User: A phenylalanine on a loop of GH16566, from Drosophila grimshawi, sits against both helices of a 90-residue minibinder. What surrounds it?

Target, possibly one domain of the protein: MLVEGKMKVVVESFETRSDHEFVEYFRQVPGNKLLYTFRVVKPAPAFSINIFTRALKNHQLMYNISLDGCQFLKNPLFKKVLGEVYRSMLVNESFTCPMKPKIYFIRSLVVTLKLPSFHPAGQFQYKMRVKMPQSKAPFVMEINAKYKVVILRT

Starting binder: DEEELRELEEVERLLRQLRNIALFMYNWNKRYYLRLIENGGGDDDDDDDDDDDRRFYRRELREIKKEFDEVASELEELMEEVREMIRRLQ

Computed backbone of the complex, before any changes:
Amino acid sequence: MLVEGKMKVVVESFETRSDHEFVEYFRQVPGNKLLYTFRVVKPAPAFSINIFTRALKNHQLMYNISLDGCQFLKNPLFKKVLGEVYRSMLVNESFTCPMKPKIYFIRSLVVTLKLPSFHPAGQFQYKMRVKMPQSKAPFVMEINAKYKVVILRT
Amino acid sequence: DEEELRELEEVERLLRQLRNIALFMYNWNKRYYLRLIENGGGDDDDDDDDDDDRRFYRRELREIKKEFDEVASELEELMEEVREMIRRLQ
Repeated sequence: MLVEGKMKVVVESFETRSDHEFVEYFRQVPGNKLLYTFRVVKPAPAFSINIFTRALKNHQLMYNISLDGCQFLKNPLFKKVLGEVYRSMLVNESFTCPMKPKIYFIRSLVVTLKLPSFHPAGQFQYKMRVKMPQSKAPFVMEINAKYKVVILRT
Repeated sequence: DEEELRELEEVERLLRQLRNIALFMYNWNKRYYLRLIENGGGDDDDDDDDDDDRRFYRRELREIKKEFDEVASELEELMEEVREMIRRLQ
């Protein structure tokens, strides 16, 4: 039996927010830490997704990526690159563009996504924002999570 | 056409960002383990513990390099595929 170091990921906080003019709520499903729900109340003919991660200790930016949401949904090459992440979030149905006003469910990425073994140890803030051009708010939905990566020596 | 070209260029940009992120993470972790290897012989009374620590850190370096190389190779293959598609439209 070979003993090797293992990476452990601990989610320290996972918070969601929404701009109520466009997304009435974005919250954890009661009694289910793995499932989140949000209600879109206006159709969204366009939207973008910004993903940002930084280390907490020294505020070192790891990445800041912006994606056109409708282009992602239409173009199969984007799904080749990020499709596994996208599919791991889905519960019952795919998203569409325009985004329709209805109630949506997603799985928590923290549970379904494994980090690569070369991810540095430390504490990190992950932020994802969905923006809509028709909204004056800086985002209509936000995930703000903090997580810790620890290398276990066994 | 112009829309397809624009979409392919956006995919290439995303792939480059992902490669840069992976490289950044790898270099950060590499520096961390190299520092630990260099300092492993510091203040302690047991040479066997120091050797075990350095052996563990070197193994970790090899493992993260292996996974990084695999990810980087996959990203480069996808980038070349996209670049070929772009060339065909021009």

Advisor: That is target Phe118, ringed by binder Ala22, Met25, Ile64, Phe68 and Val71. The binder's first helix also runs past target Met62, Tyr63 and Ile65 to a greasy patch around Phe78. All structures and binding effects here are computed, not measured, and may be mistaken.

User: What does V11N/L18A do to the binder?

Advisor: Predicted binding is much weaker. Binder Val11 rests on target Leu77 and Phe78, and asparagine trades that for a hydrogen bond to target Asn75. Ala18 loses leucine's glancing contacts. Lost hydrophobic packing is a likely cause, though both substitutions may contribute.

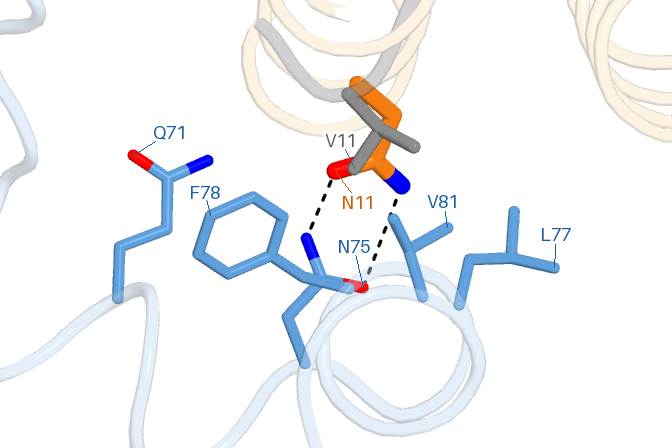
V11N near target Asn75, Leu77 and Phe78, with the old side chain gray, the new one orange and target residues blue. These views use one predicted model apiece and draw its polar contacts as dashes; only those that persist from model to model count as bonds in the text.

User: And E7K/V71I?

Advisor: The calculation disfavors it. Binder position 7 still touches target Gln71, and position 71 still touches target Phe118, so the contacts offer no explanation. Placing lysine near target Lys74 may be unfavorable.

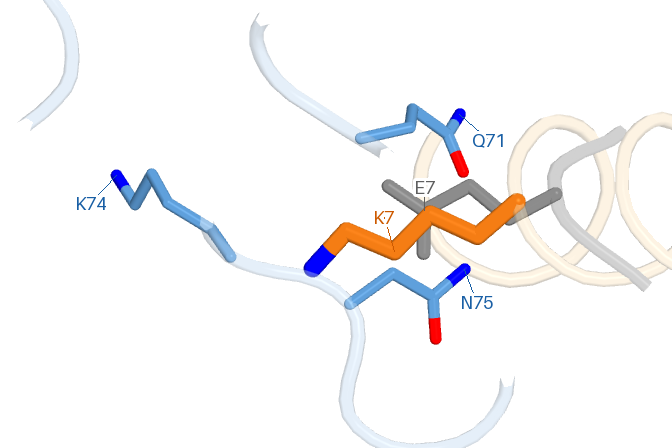
E7K beside target Gln71, Lys74 and Asn75.

User: How about L18A/F56W?

Advisor: It is predicted to be deleterious. Ala18 again gives up light contacts with target Ile65 and Val81. In the second helix, tryptophan keeps Phe56's contact with target Arg153 but not with Gly5. Either loss could matter.

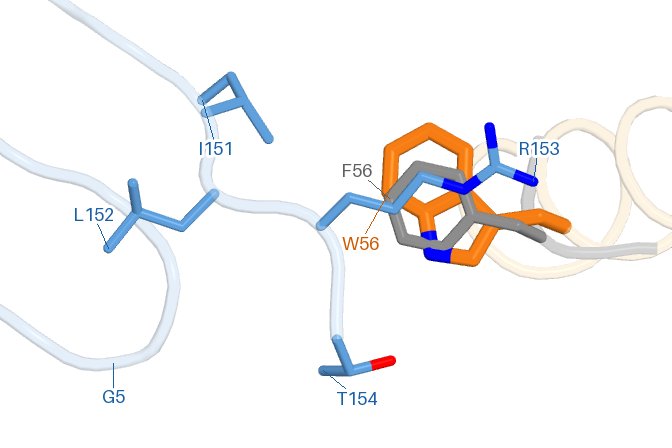
F56W with target Gly5 and Arg153.

User: What about L14Q alone?

Advisor: Predicted binding is far weaker, and the binder finds no reliable placement. Its Leu14 nestles among target Leu67, Phe78 and Val81, where a polar amide would probably shed water without gaining hydrogen-bond partners.

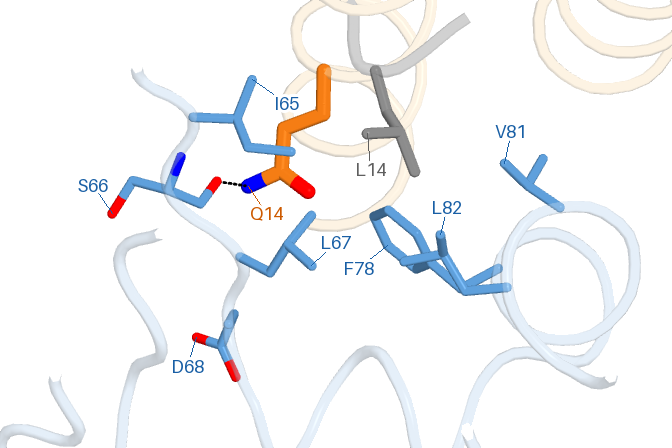
L14Q among target Leu67, Phe78 and Val81.

User: How does E7R/M25F fare?

Advisor: This variant is disfavored by the calculation. Arg7 still meets target Gln71, and Phe25 keeps methionine's partners, target Met62, Tyr63 and Phe118 through Pro120. Binder Asn29, however, loses its hydrogen bond to target His119. The rigid ring or the reversed charge could be responsible.

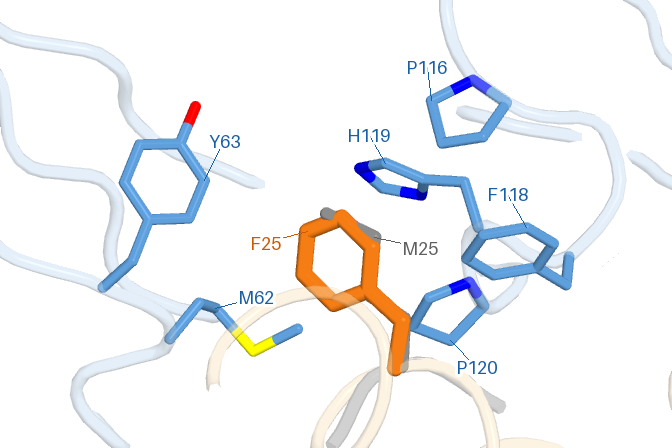
M25F between target Met62, Tyr63 and the Phe118 loop.

User: And E67Q?

Advisor: Predicted binding is weaker. Binder Glu67 lies along target Pro116, Ser117 and Phe118, hydrogen-bonding to both the side chain and backbone of the serine. Glutamine loses the backbone bond and the Pro116 contact, suggesting that a carboxylate suits this spot better.

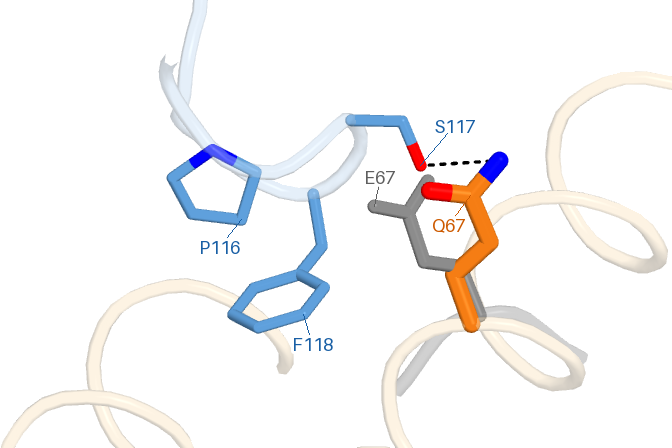
E67Q against target Pro116, Ser117 and Phe118.

User: What happens with Y32Q/E67D?

Advisor: Predicted binding is stronger, and this becomes the baseline. Binder Tyr32 has no lasting target contact, whereas glutamine hydrogen-bonds to the backbone of target Ala121. Asp67 keeps the charge and one bond to target Ser117, with less packing. The new Gln32 bond may help, but neither substitution is tested alone.

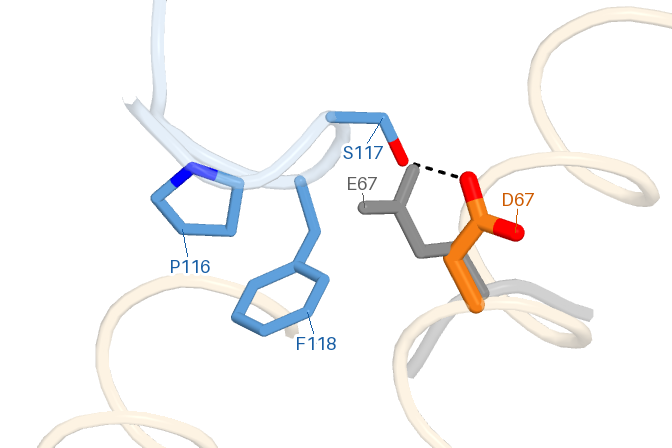
E67D by target Pro116, Ser117 and Phe118.

User: What does F56M/V71A do?

Advisor: It is predicted to be neutral, so it is not kept. Met56 still leans on target Arg153, and even the small Ala71 reaches target Phe118. Arg153 exchanges its salt bridge with binder Asp53 for one with Glu60.

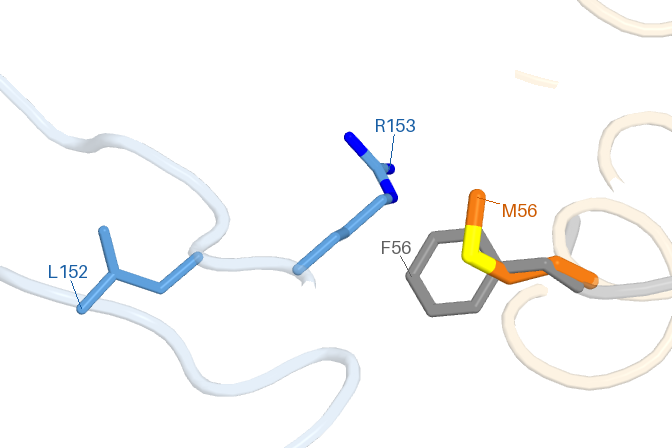
F56M beside target Leu152 and Arg153.

User: And Q17V/D53E?

Advisor: The calculation disfavors the pair. Glu53 preserves the salt bridge to target Arg153, but valine cannot make binder Gln17's hydrogen bond to the backbone of target Asn64 and only grazes Ile65. That loss is a plausible cause, though the Gln32 bond also disappears.

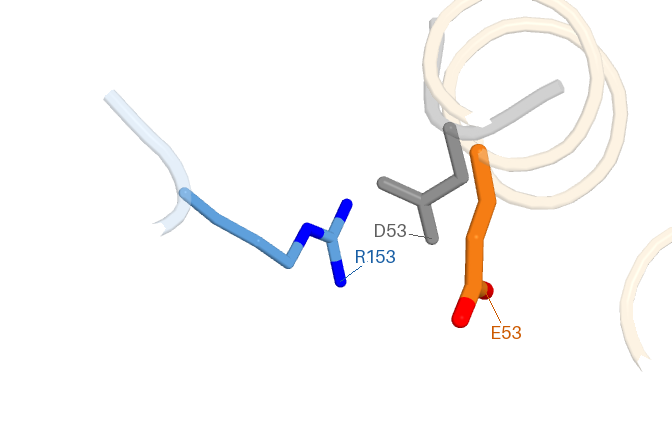
D53E facing target Arg153.

User: How about I21T?

Advisor: Predicted binding weakens. Binder Ile21 spans target Tyr63 and Ile65, while the smaller, more polar threonine reaches only Tyr63. The Gln32 bond goes too, so this hydrophobic support may steady the helix further along.

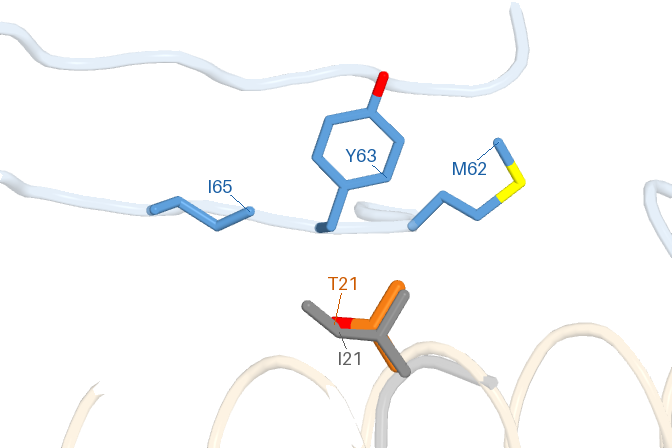
I21T over target Met62, Tyr63 and Ile65.

User: What about E7Q/V11Y?

Advisor: Predicted binding is essentially unchanged, and the baseline stays. Gln7 maintains contact with target Gln71. Tyr11 keeps valine's packing on target Leu77 and Phe78 and adds a hydrogen bond to the Leu77 backbone, while binder Leu15 and Met85 lose contacts. A larger residue seems tolerable if it still covers the patch.

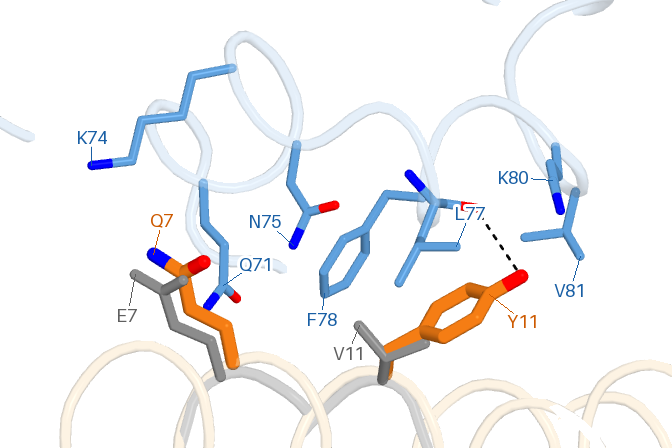
V11Y and E7Q near target Gln71, Leu77 and Phe78.

User: And E10L/L78K?

Advisor: The pair is predicted to be neutral and is set aside. Leu10 settles against target Phe78, which glutamate only brushes. Lys78 loses leucine's contact with target Lys80, and binder Glu81 loses its salt bridge there. Gain and loss may cancel.

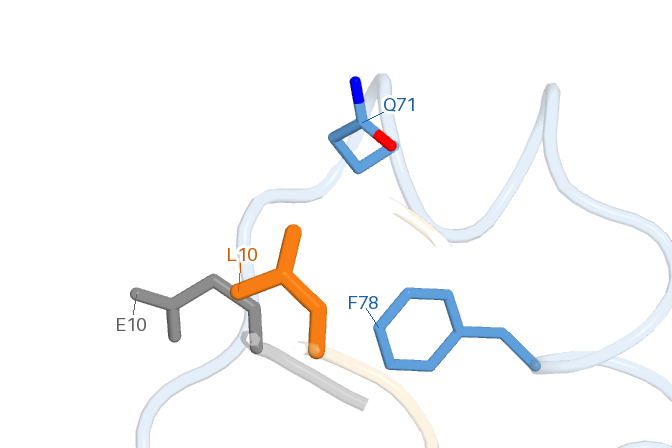
E10L next to target Gln71 and Phe78.

User: How does V71L/E81R fare?

Advisor: It is predicted to be deleterious. Leu71 touches target Phe118 as valine does, but Arg81 replaces a salt bridge to target Lys80 with a neighboring positive charge. Repulsion is a reasonable inference, though the bulkier leucine may share the cost.

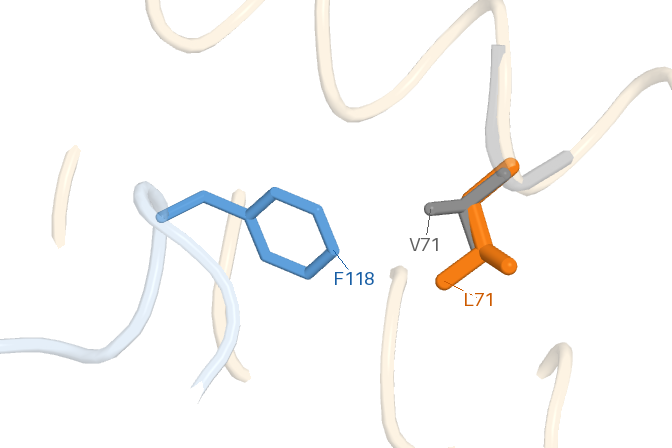
V71L against target Phe118.

User: What does N29A do?

Advisor: Predicted binding is much stronger, making this the new baseline. Binder Asn29 hydrogen-bonds to the backbone of target Phe118 and His119. Alanine gives up both bonds yet still contacts Phe118 and Pro120, while binder Gln32 gains packing on target Pro120 and Ala121, and Met25 gains target Pro116 but loses Tyr63. A small, helix-favoring residue may let the loop fit more snugly, and asparagine's bonds may not have repaid the cost of burying it.

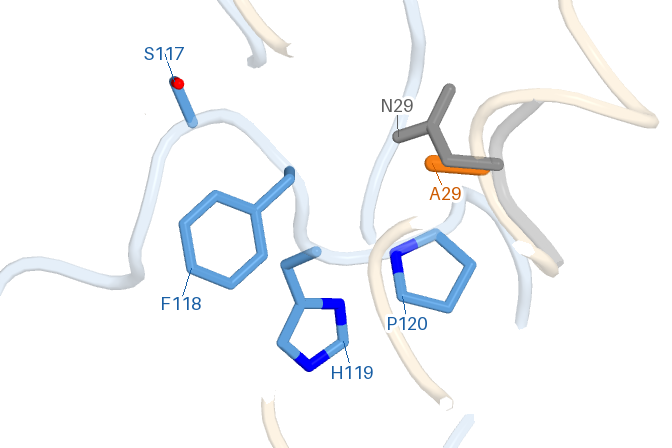
N29A alongside target Phe118, His119 and Pro120.

User: And D49E/L61I?

Advisor: The calculation is indifferent, so the baseline stands. Both substitutions are conservative, and neither binder position makes sustained target contact before or after.

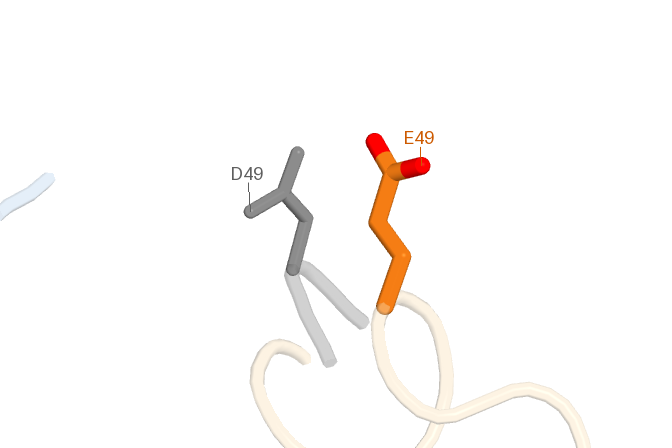
D49E, with no target residue close enough to draw.

User: How about L78Y?

Advisor: It is predicted to be neutral and is not adopted. Tyrosine lies against target Lys80 just as leucine does, so the ring appears to add little.

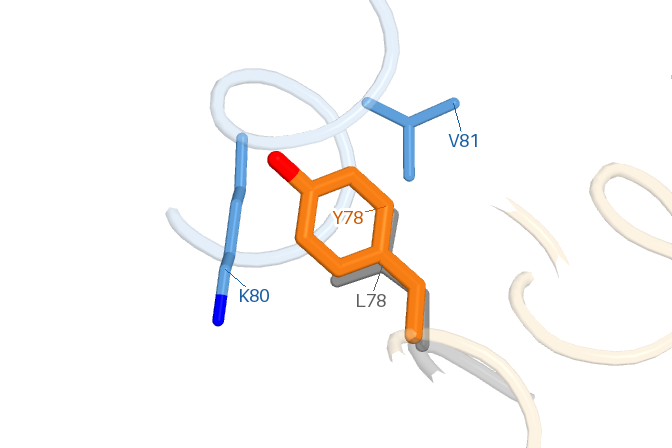
L78Y near target Lys80 and Val81.

User: What about D52E/E60M?

Advisor: Predicted binding stays about the same. Glu52 loses aspartate's faint contact with target Arg153, while Met60 gains one with target Lys6. These edge contacts seem to matter little, and the baseline remains.

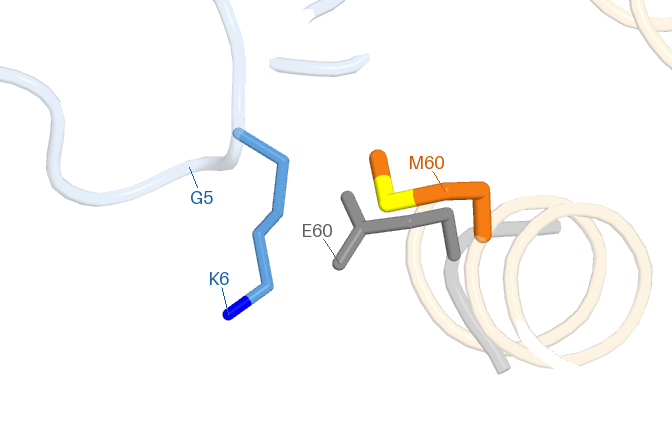
E60M near target Gly5 and Lys6.

User: Which design comes out best, and what does this target want?

Advisor: The best is Y32Q/E67D/N29A, with a confidently modelled interface and much stronger predicted binding than the start.

Its sequence: DEEELRELEEVERLLRQLRNIALFMYNWAKRQYLRLIENGGGDDDDDDDDDDDRRFYRRELREIKKDFDEVASELEELMEEVREMIRRLQ

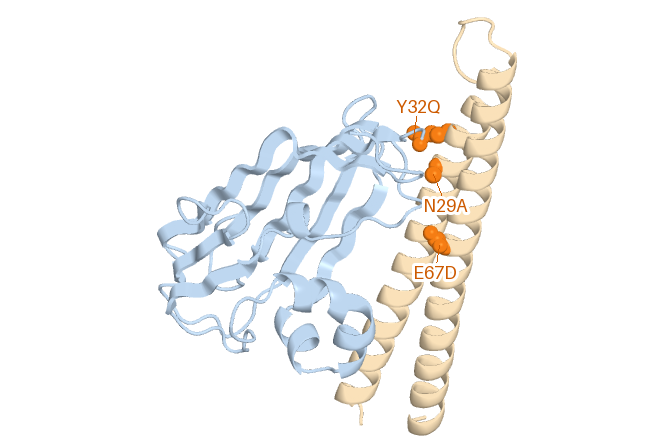
The whole final complex, target pale blue and binder pale orange, with side chains that differ from the start as orange spheres.

The predictions favor hydrophobic side chains along the binder's first helix: leucine at 14 and valine or tyrosine at 11 for the target's Phe78 patch, and isoleucine at 21 for target Tyr63 and Ile65. Against the target's Phe118 loop, they favor alanine at 29, the clearest single gain. Binder Met25, Trp28, Ile64, Phe68 and Val71 also pack on that loop, although none is varied alone.

Around this core, the favored design has binder Gln17 and Gln32 bonding to target backbone, Asp67 bonding to target Ser117, and acidic residues at 3, 7, 53 and 81 facing target Lys74, Arg153 and Lys80.

The predictions argue against glutamine at binder position 14 or 67, threonine at 21 and asparagine at 29. On the weaker evidence of paired substitutions, they also discourage asparagine at 11, alanine at 18, valine at 17, larger residues at 71 and positive charges at 7 or 81, near the target's lysines.